Designing a minibinder against an archaeal ArnR1-like domain

The chemical problem at this site was how to cover greasy phenylalanine, leucine and valine side chains while accommodating the arginines and glutamates around them. The target was an ArnR1-like winged helix-turn-helix domain-containing protein from an unclassified archaeon, and the binder was a 94-residue helical miniprotein. All structures and effects here were computed, so they are plausible predictions that no experiment has checked.

Target sequence: MRRDSTRVIYDILVLAERGASKTQIVYRGNLNFRFAGPYIDFLLERDLVRLESKAAGRVPSYHLTERGVRFLRLLSQVEAELVGFSP

Starting binder: SGSISWEEFKGMDLTMDEEDALDLFMELFPDKSEKELKKIIAKVFAKQREELKDPANREKVIKAVEKSLSPEQMKLLKRIGANAKEVLAEADAQ

A model of the two together, with the target as the first chain:
């Protein structure tokens, strides 16, 4: 499996399953801070994640939307099919 | 802790639309042809449908979904499933 844009998207979606701030995505996803934004924007624009405010005094976190849950499940299975079959 | 019953899971309909999935996957796999991606996506959807025909597999799939949902998402998706159940119950009553 390549650590390219698809793997980054997958890793962010997994982090967002329980909620993750941008800082947590960068740190736990092993991303350059400058590159995390475009990936998060991609996910927001396609309604795969949403930004949710937590209680007062807490940083907002990204969570999967319903569409995001559907996509994450599908993405993992499609990647498995692709990894096993390189012509 | 949130558990998902089979009835609730059916109402959630976590299968993504194939055309919608293809659009996203073409953005993520620019090296793959549309035709190749269509075949792989269709194969995966068929596998998912076959899994759900067997009651033993349903529990396995439900547990996997439970791991990926936040409590807030669980509550929302269960409400969607409950609404579908109520609609079916009202139809039977009339």
């Amino acid at each position: 499996m390549r650590r390219d844009s698809t793997r980054v998207i997958y890793d962010i979606l997994v982090l967002a399953e329980r909620g993750a701030s941008k800082t947590q995505i960068v740190y736990r996803g092993n991303l350059n801070f400058r590159f995390a934004g475009p990936y998060i924007d991609f996910l927001l624009e396609r309604d795969l994640v949403r930004l949710e405010s937590k209680a007062a005094g807490r940083v907002p976190s990204y969570h999967l939307t319903e569409r995001g849950v559907r996509f994450l499940r599908l993405l993992s299975q499609v990647e498995a099919e692709l990894v096993g079959f390189s012509p | 802790s949130g558990s998902i019953s089979w009835e609730e899971f059916k109402g959630m309909d976590l299968t993504m639309d194939e055309e919608d999935a293809l659009d996203l996957f073409m953005e993520l796999f620019p090296d793959k042809s549309e035709k190749e991606l269509k075949k792989i996506i269709a194969k995966v959807f068929a596998k998912q449908r076959e899994e759900l025909k067997d009651p033993a597999n349903r529990e396995k799939v439900i547990k996997a979904v439970e791991k990926s949902l936040s409590p807030e998402q669980m509550k929302l998706l269960k409400r969607i499933g409950a609404n579908a159940k109520e609609v079916l119950a009202e139809a039977d009553a009339q």

A script chose the replacements, always applying them to the best design so far. Below, spelled-out residues belong to the binder, and three-letter names belong to the target unless marked otherwise.

The first candidate combined aspartate 20 to glycine with leucine 24 to phenylalanine, both in the binder's second helix. The aspartate had paired with Arg67, and the leucine had rested on Arg46 and Phe71. Probably, this left the binder holding the target less tightly. No reliable pose emerged, so the lost charge and added bulk could not be judged separately.

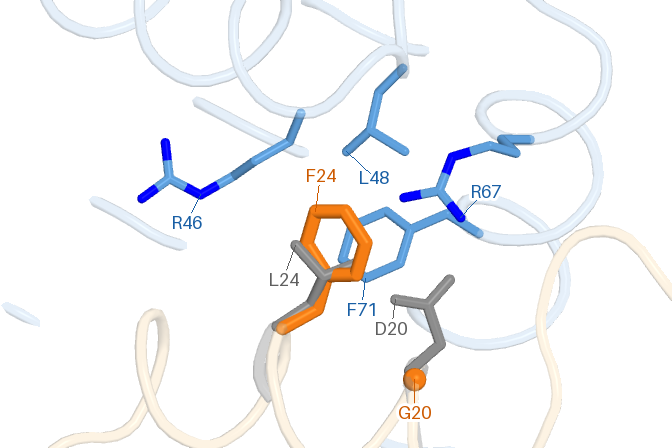
Leucine 24 to phenylalanine and aspartate 20 to glycine near Arg46, Arg67 and Phe71, with old side chains gray, new ones orange and target residues blue. Only one of the repeated predictions is pictured each time, with dashes for its possible hydrogen bonds; some don't hold up in repeat predictions, and the text doesn't count them.

Next came glutamate 36 to tyrosine, at a third-helix position without steady contact, and lysine 67 to glutamine, where a backbone hydrogen bond had involved Arg18. The pair was likely a wash and was not kept. The tyrosine reached Leu82, but the Arg18 bond and some contacts elsewhere disappeared, perhaps cancelling the gain.

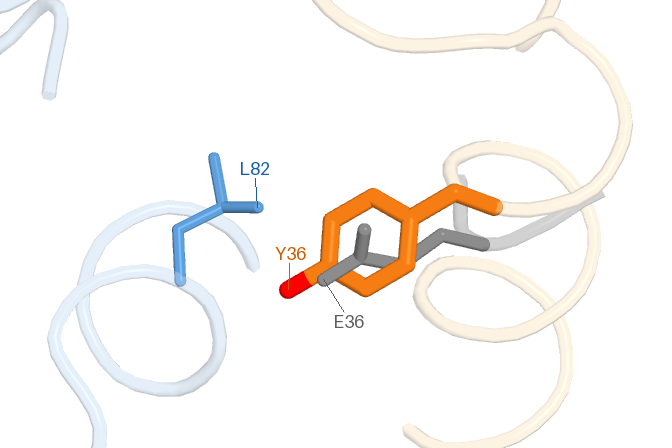
Glutamate 36 to tyrosine beside Leu82.

Another candidate made phenylalanine 25 to tryptophan, leucine 28 to valine, phenylalanine 29 to tyrosine and lysine 47 to leucine. The first three had covered the hydrophobic patch around Phe42, Phe71, Leu75 and Val78, while the lysine had paired with Glu81. With these in the binder, predicted affinity fell. The complex was too uncertain to single out a cause.

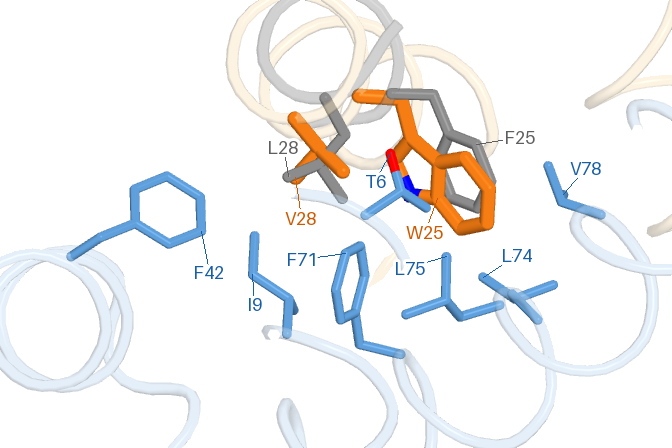
Leucine 28 to valine and phenylalanine 25 to tryptophan near Phe42, Phe71, Leu75 and Val78.

Leucine 24 to phenylalanine, against Arg46 and Phe71, was then paired with glutamate 51 to methionine, whose original side chain had formed a salt bridge with Arg73. The modelled interaction was undermined, and the binder could not be placed reliably. Both candidates with this phenylalanine lost ground, suggesting crowding, although each had also removed a salt bridge.

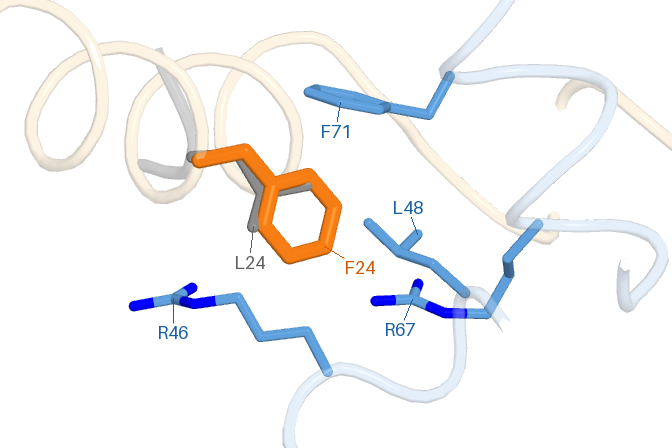
Leucine 24 to phenylalanine among Arg46, Leu48, Arg67 and Phe71.

The next changes were glutamine 48 to alanine, in the third helix, and leucine 77 to phenylalanine, in the fifth. The glutamine had hydrogen-bonded to Arg73 and Gln77, and the leucine had touched Glu66. The predicted hold was looser, with no dependable pose. Alanine's methyl group cannot make those hydrogen bonds, which may have contributed.

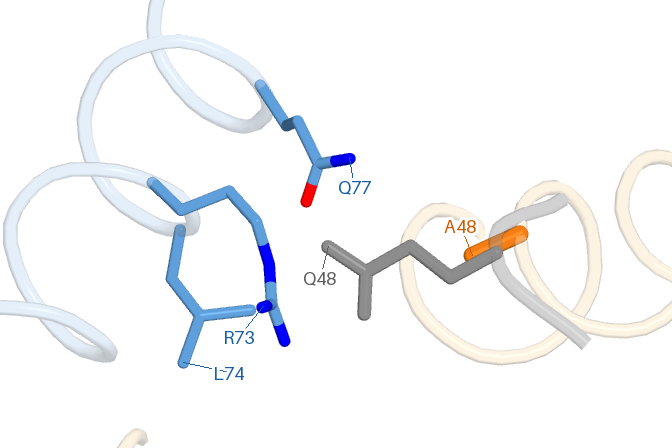
Glutamine 48 to alanine near Arg73, Leu74 and Gln77.

Threonine 15 to tyrosine, at a first-helix position that grazed Arg70, came with glutamine 48 to tyrosine, again beside Arg73 and Gln77. This variant was predicted to engage the target less strongly than the starting binder, still the best design so far. Its placement was uncertain, leaving it unclear which ring was responsible.

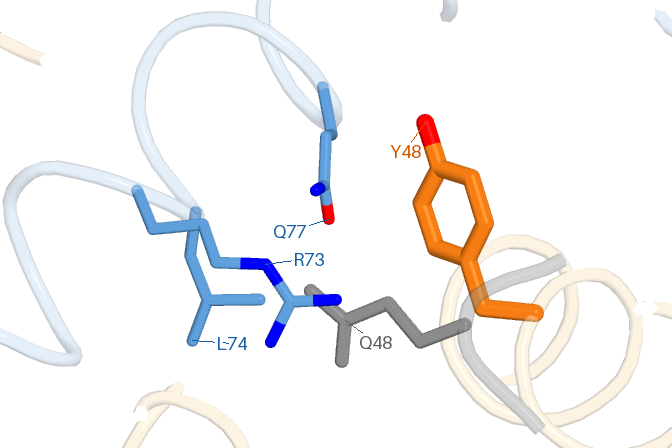
Glutamine 48 to tyrosine near Arg73, Leu74 and Gln77.

Threonine 15 to isoleucine, at that same light Arg70 contact, accompanied isoleucine 40 to alanine, where the third helix had leaned on Val78, Glu81 and Leu82. Probably, these left the binder gripping more tightly, and both were carried forward. Isoleucine 15 lay against Glu66 and Arg67 and made a backbone hydrogen bond to Arg67, while the alanine retained only Leu82. Better first-helix packing or more room for the third helix could each explain the gain.

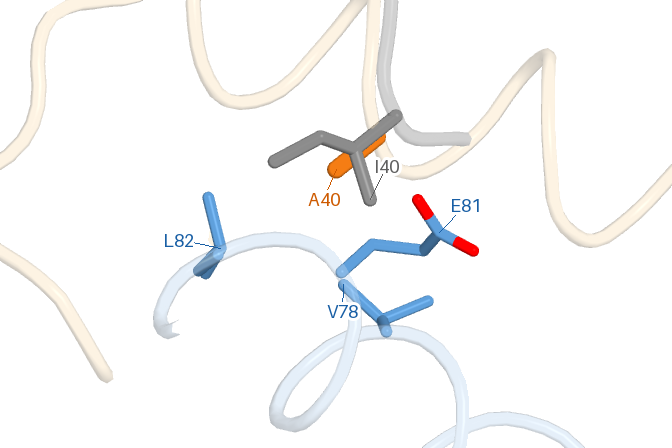
Isoleucine 40 to alanine facing Val78, Glu81 and Leu82.

On that background came leucine 24 to glutamate and, in the loop after the second helix, phenylalanine 29 to valine. The leucine had contacted Arg46, Leu48 and Phe71, and the phenylalanine Thr6, Glu79 and Leu82. The combination was likely a setback. The pose shifted, the valine kept only Thr6, and the glutamate paired with Arg46 and Arg67 while the binder's Glu27 lost its bridge to Arg46. Holding a charge against Phe71 may have cost more than the new pairs returned.

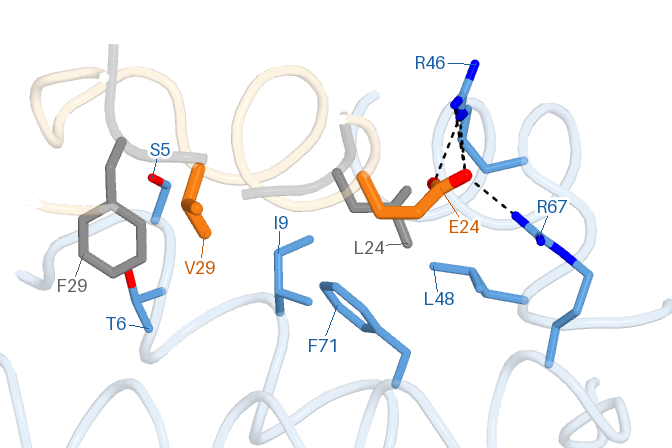
Leucine 24 to glutamate and phenylalanine 29 to valine near Thr6, Arg46, Arg67 and Phe71.

Alanine 21 to leucine was tried with valine 44 to glutamate. The alanine had brushed Leu74 from the second helix, and the valine had sat on Gln77 and Val78 from the third. With both installed, computed affinity dropped. The leucine reached Phe71 and Leu74, but the glutamate, though keeping the valine's partners, lay close to Glu81. Repulsion between the acids was a plausible cause.

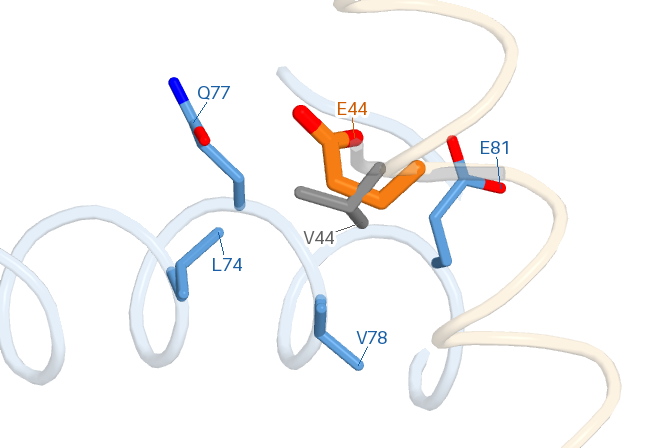
Valine 44 to glutamate near Gln77, Val78 and Glu81.

Aspartate 20 to serine, at the Arg67 salt bridge, was combined with leucine 76 to phenylalanine, where the fifth helix met Glu66. The modelled interaction was preserved at about the level of the best design so far, which stayed in place. The serine made no steady contact and the ring still touched Glu66, so the bridge seemed dispensable in this setting.

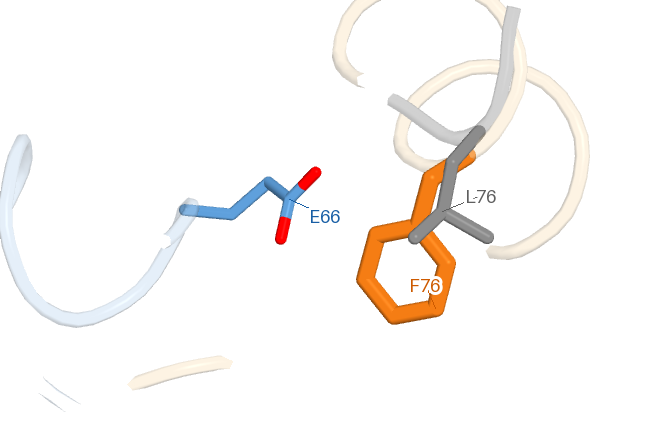
Leucine 76 to phenylalanine beside Glu66.

The next candidate carried aspartate 13 to leucine, lysine 32 to arginine, lysine 47 to arginine and glutamine 48 to glutamate. The aspartate had paired with Arg70, loop lysine 32 had skimmed Leu82, lysine 47 had paired with Glu81, and the glutamine had hydrogen-bonded to Arg70, Gln77 and the Arg73 backbone. The predicted hold was tighter, and all four were kept. In a shifted pose, glutamate 48 took over the Arg70 salt bridge, while leucine 13 hardly touched that residue. Arginine 32 found Glu79, and arginine 47 maintained the Glu81 pairing. Better charge matching probably helped, though no single replacement could be credited.

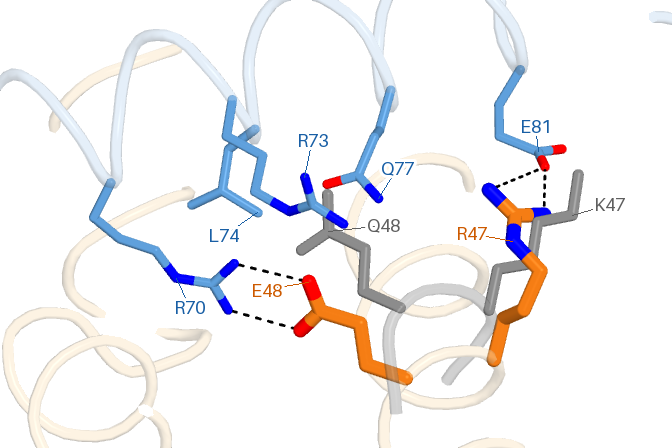
Glutamine 48 to glutamate and lysine 47 to arginine near Arg70, Arg73, Gln77 and Glu81.

Phenylalanine 29 to alanine was then made with leucine 77 to valine. The ring had lain on Ser5, Thr6 and Leu75, whereas the leucine had no lasting contact. This variant was predicted to engage the target more strongly and became the best design so far. The new side chains only grazed Thr6 and Val69, respectively, but the binder's Leu28 gained Thr6 and its Arg32 gained a bridge to Asp4. Removing the ring may have let these neighbours settle closer, although valine there had brought no gain alongside glutamate 24.

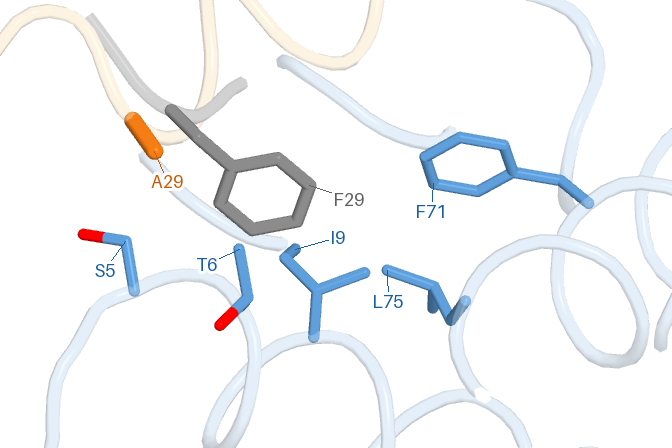
Phenylalanine 29 to alanine near Ser5, Thr6 and Leu75.

Leucine 28 to phenylalanine came with leucine 37 to methionine, valine 44 to leucine and phenylalanine 45 to isoleucine. Leucine 28 had nestled among Ser5, Thr6, Ile9, Phe42 and Phe71, while the other three lay along Leu74, Gln77, Val78 and Leu82. Probably, the set left binding much weaker. No credible pose remained, but since every replacement was hydrophobic, shape was the natural suspect.

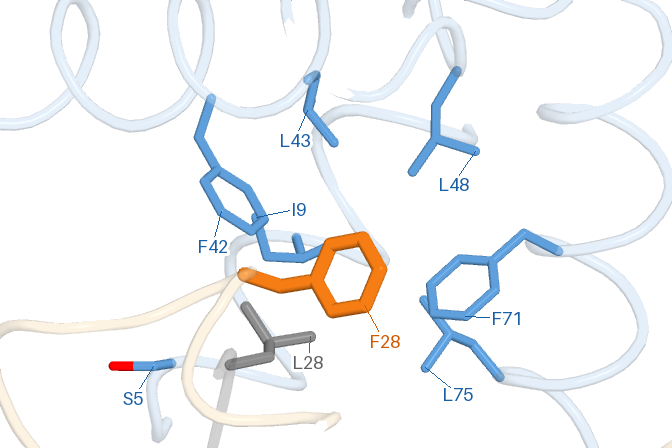
Leucine 28 to phenylalanine among Ile9, Phe42, Phe71 and Leu75.

Aspartate 20 to serine, again at the Arg67 bridge, was next paired with leucine 76 to glutamate, whose original side chain now covered Leu64, Thr65 and Val69. This was likely a step backward. The serine lost the bridge, and the glutamate touched only Glu66. Since serine had been tolerated earlier, trading hydrophobic packing for an acid beside another acid seemed the likelier cause.

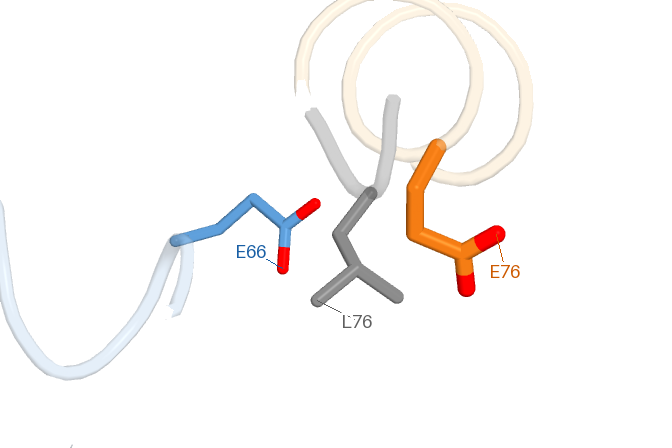
Leucine 76 to glutamate near Glu66, with the old binder laid onto the new pose.

Another set comprised leucine 28 to isoleucine, arginine 32 to tyrosine, glutamate 48 to tyrosine and valine 77 to lysine. The leucine had filled the Ile9, Phe42 and Phe71 pocket, the arginine had bridged Asp4 and Glu79, the glutamate had bridged Arg70 and Arg73, and the valine had brushed Val69. Predicted affinity fell sharply. The isoleucine kept most of the pocket and the lysine grazed Glu66, but tyrosine 32 merely rested on Leu82 and tyrosine 48 hydrogen-bonded to Gln77. Losing both groups of salt bridges probably mattered most.

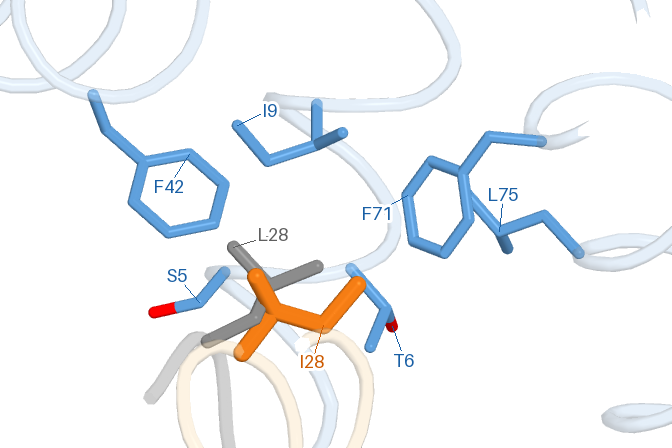
Leucine 28 to isoleucine among Thr6, Ile9, Phe42 and Phe71.

Glutamate 48 to aspartate, at the Arg70 and Arg73 bridges, was combined with leucine 76 to phenylalanine, over Leu64, Thr65 and Val69. The modelled interaction was badly undermined. The ring retained Leu64 and Val69, but the aspartate only skimmed Arg70 and Gln77. Phenylalanine 76 had been tolerated in an earlier background, so the likelier explanation was that aspartate, one carbon shorter, could not reach the arginines properly.

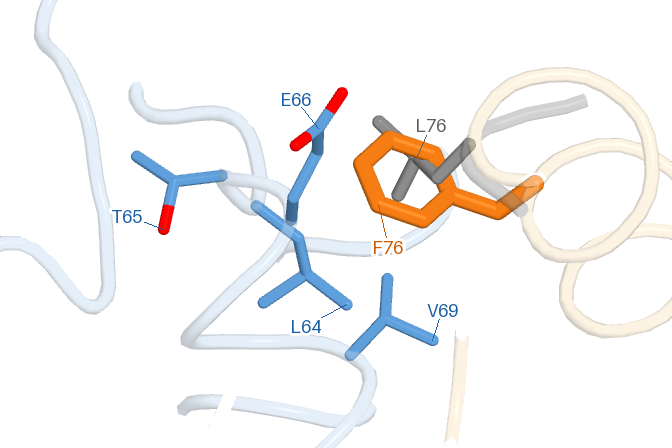
Leucine 76 to phenylalanine near Leu64, Thr65, Glu66 and Val69.

Leucine 28 to asparagine was tried with alanine 29 to tyrosine, glutamate 36 to methionine and leucine 37 to threonine. Leucine 28 had occupied its pocket by Phe42 and Phe71, the alanine had grazed Thr6, and the other two had lightly touched Leu82. The predicted hold was far looser, without a trustworthy pose. A polar amide in that greasy pocket and renewed bulk next door could both have contributed.

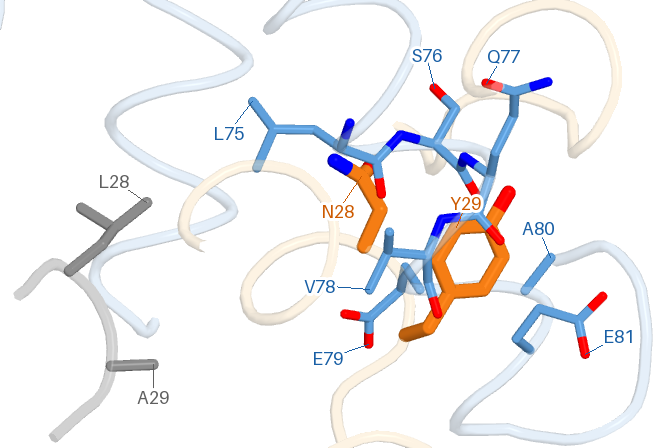
Leucine 28 to asparagine and alanine 29 to tyrosine, with the variant laid onto the earlier pose and target residues Leu75 through Glu81 drawn.

The best design overall was the candidate that introduced alanine 29 and valine 77, which also carried the binder's Leu13, Ile15, Arg32, Ala40, Arg47 and Glu48. It was predicted to bind far better than the start, with a confidently modelled interface.

Final binder: SGSISWEEFKGMLLIMDEEDALDLFMELAPDRSEKELKKAIAKVFAREREELKDPANREKVIKAVEKSLSPEQMKLVKRIGANAKEVLAEADAQ

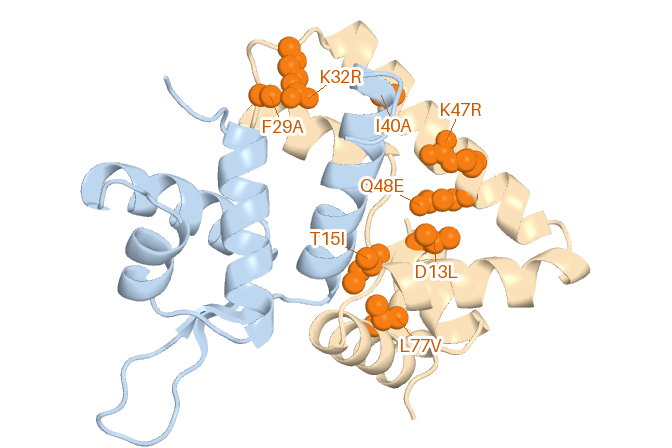
The final complex, with the target pale blue, the binder pale orange and side chains that differ from the start as orange spheres.

Overall, the predictions favored a closely fitted hydrophobic centre: leucine 24, phenylalanine 25 and leucine 28 over Phe42, Phe71 and their neighbours, with valine 44 and phenylalanine 45 along Val78 and Leu74. At the edges they favored isoleucine 15 against Glu66, Arg67 and Arg70, a hydrophobic residue at 76 over Leu64 and Val69, and small side chains at 29 and 40. The preferred charges were long enough to reach their partners: glutamate 48 for Arg70 and Arg73, arginine 32 for Asp4 and Glu79, and a base at 47 for Glu81. They argued against acids at binder positions 24, 44 and 76, aromatic rings at 24, any of the replacements tried for leucine 28, and short or aromatic residues at 48. Because replacements always came in groups, each of these preferences remained an inference.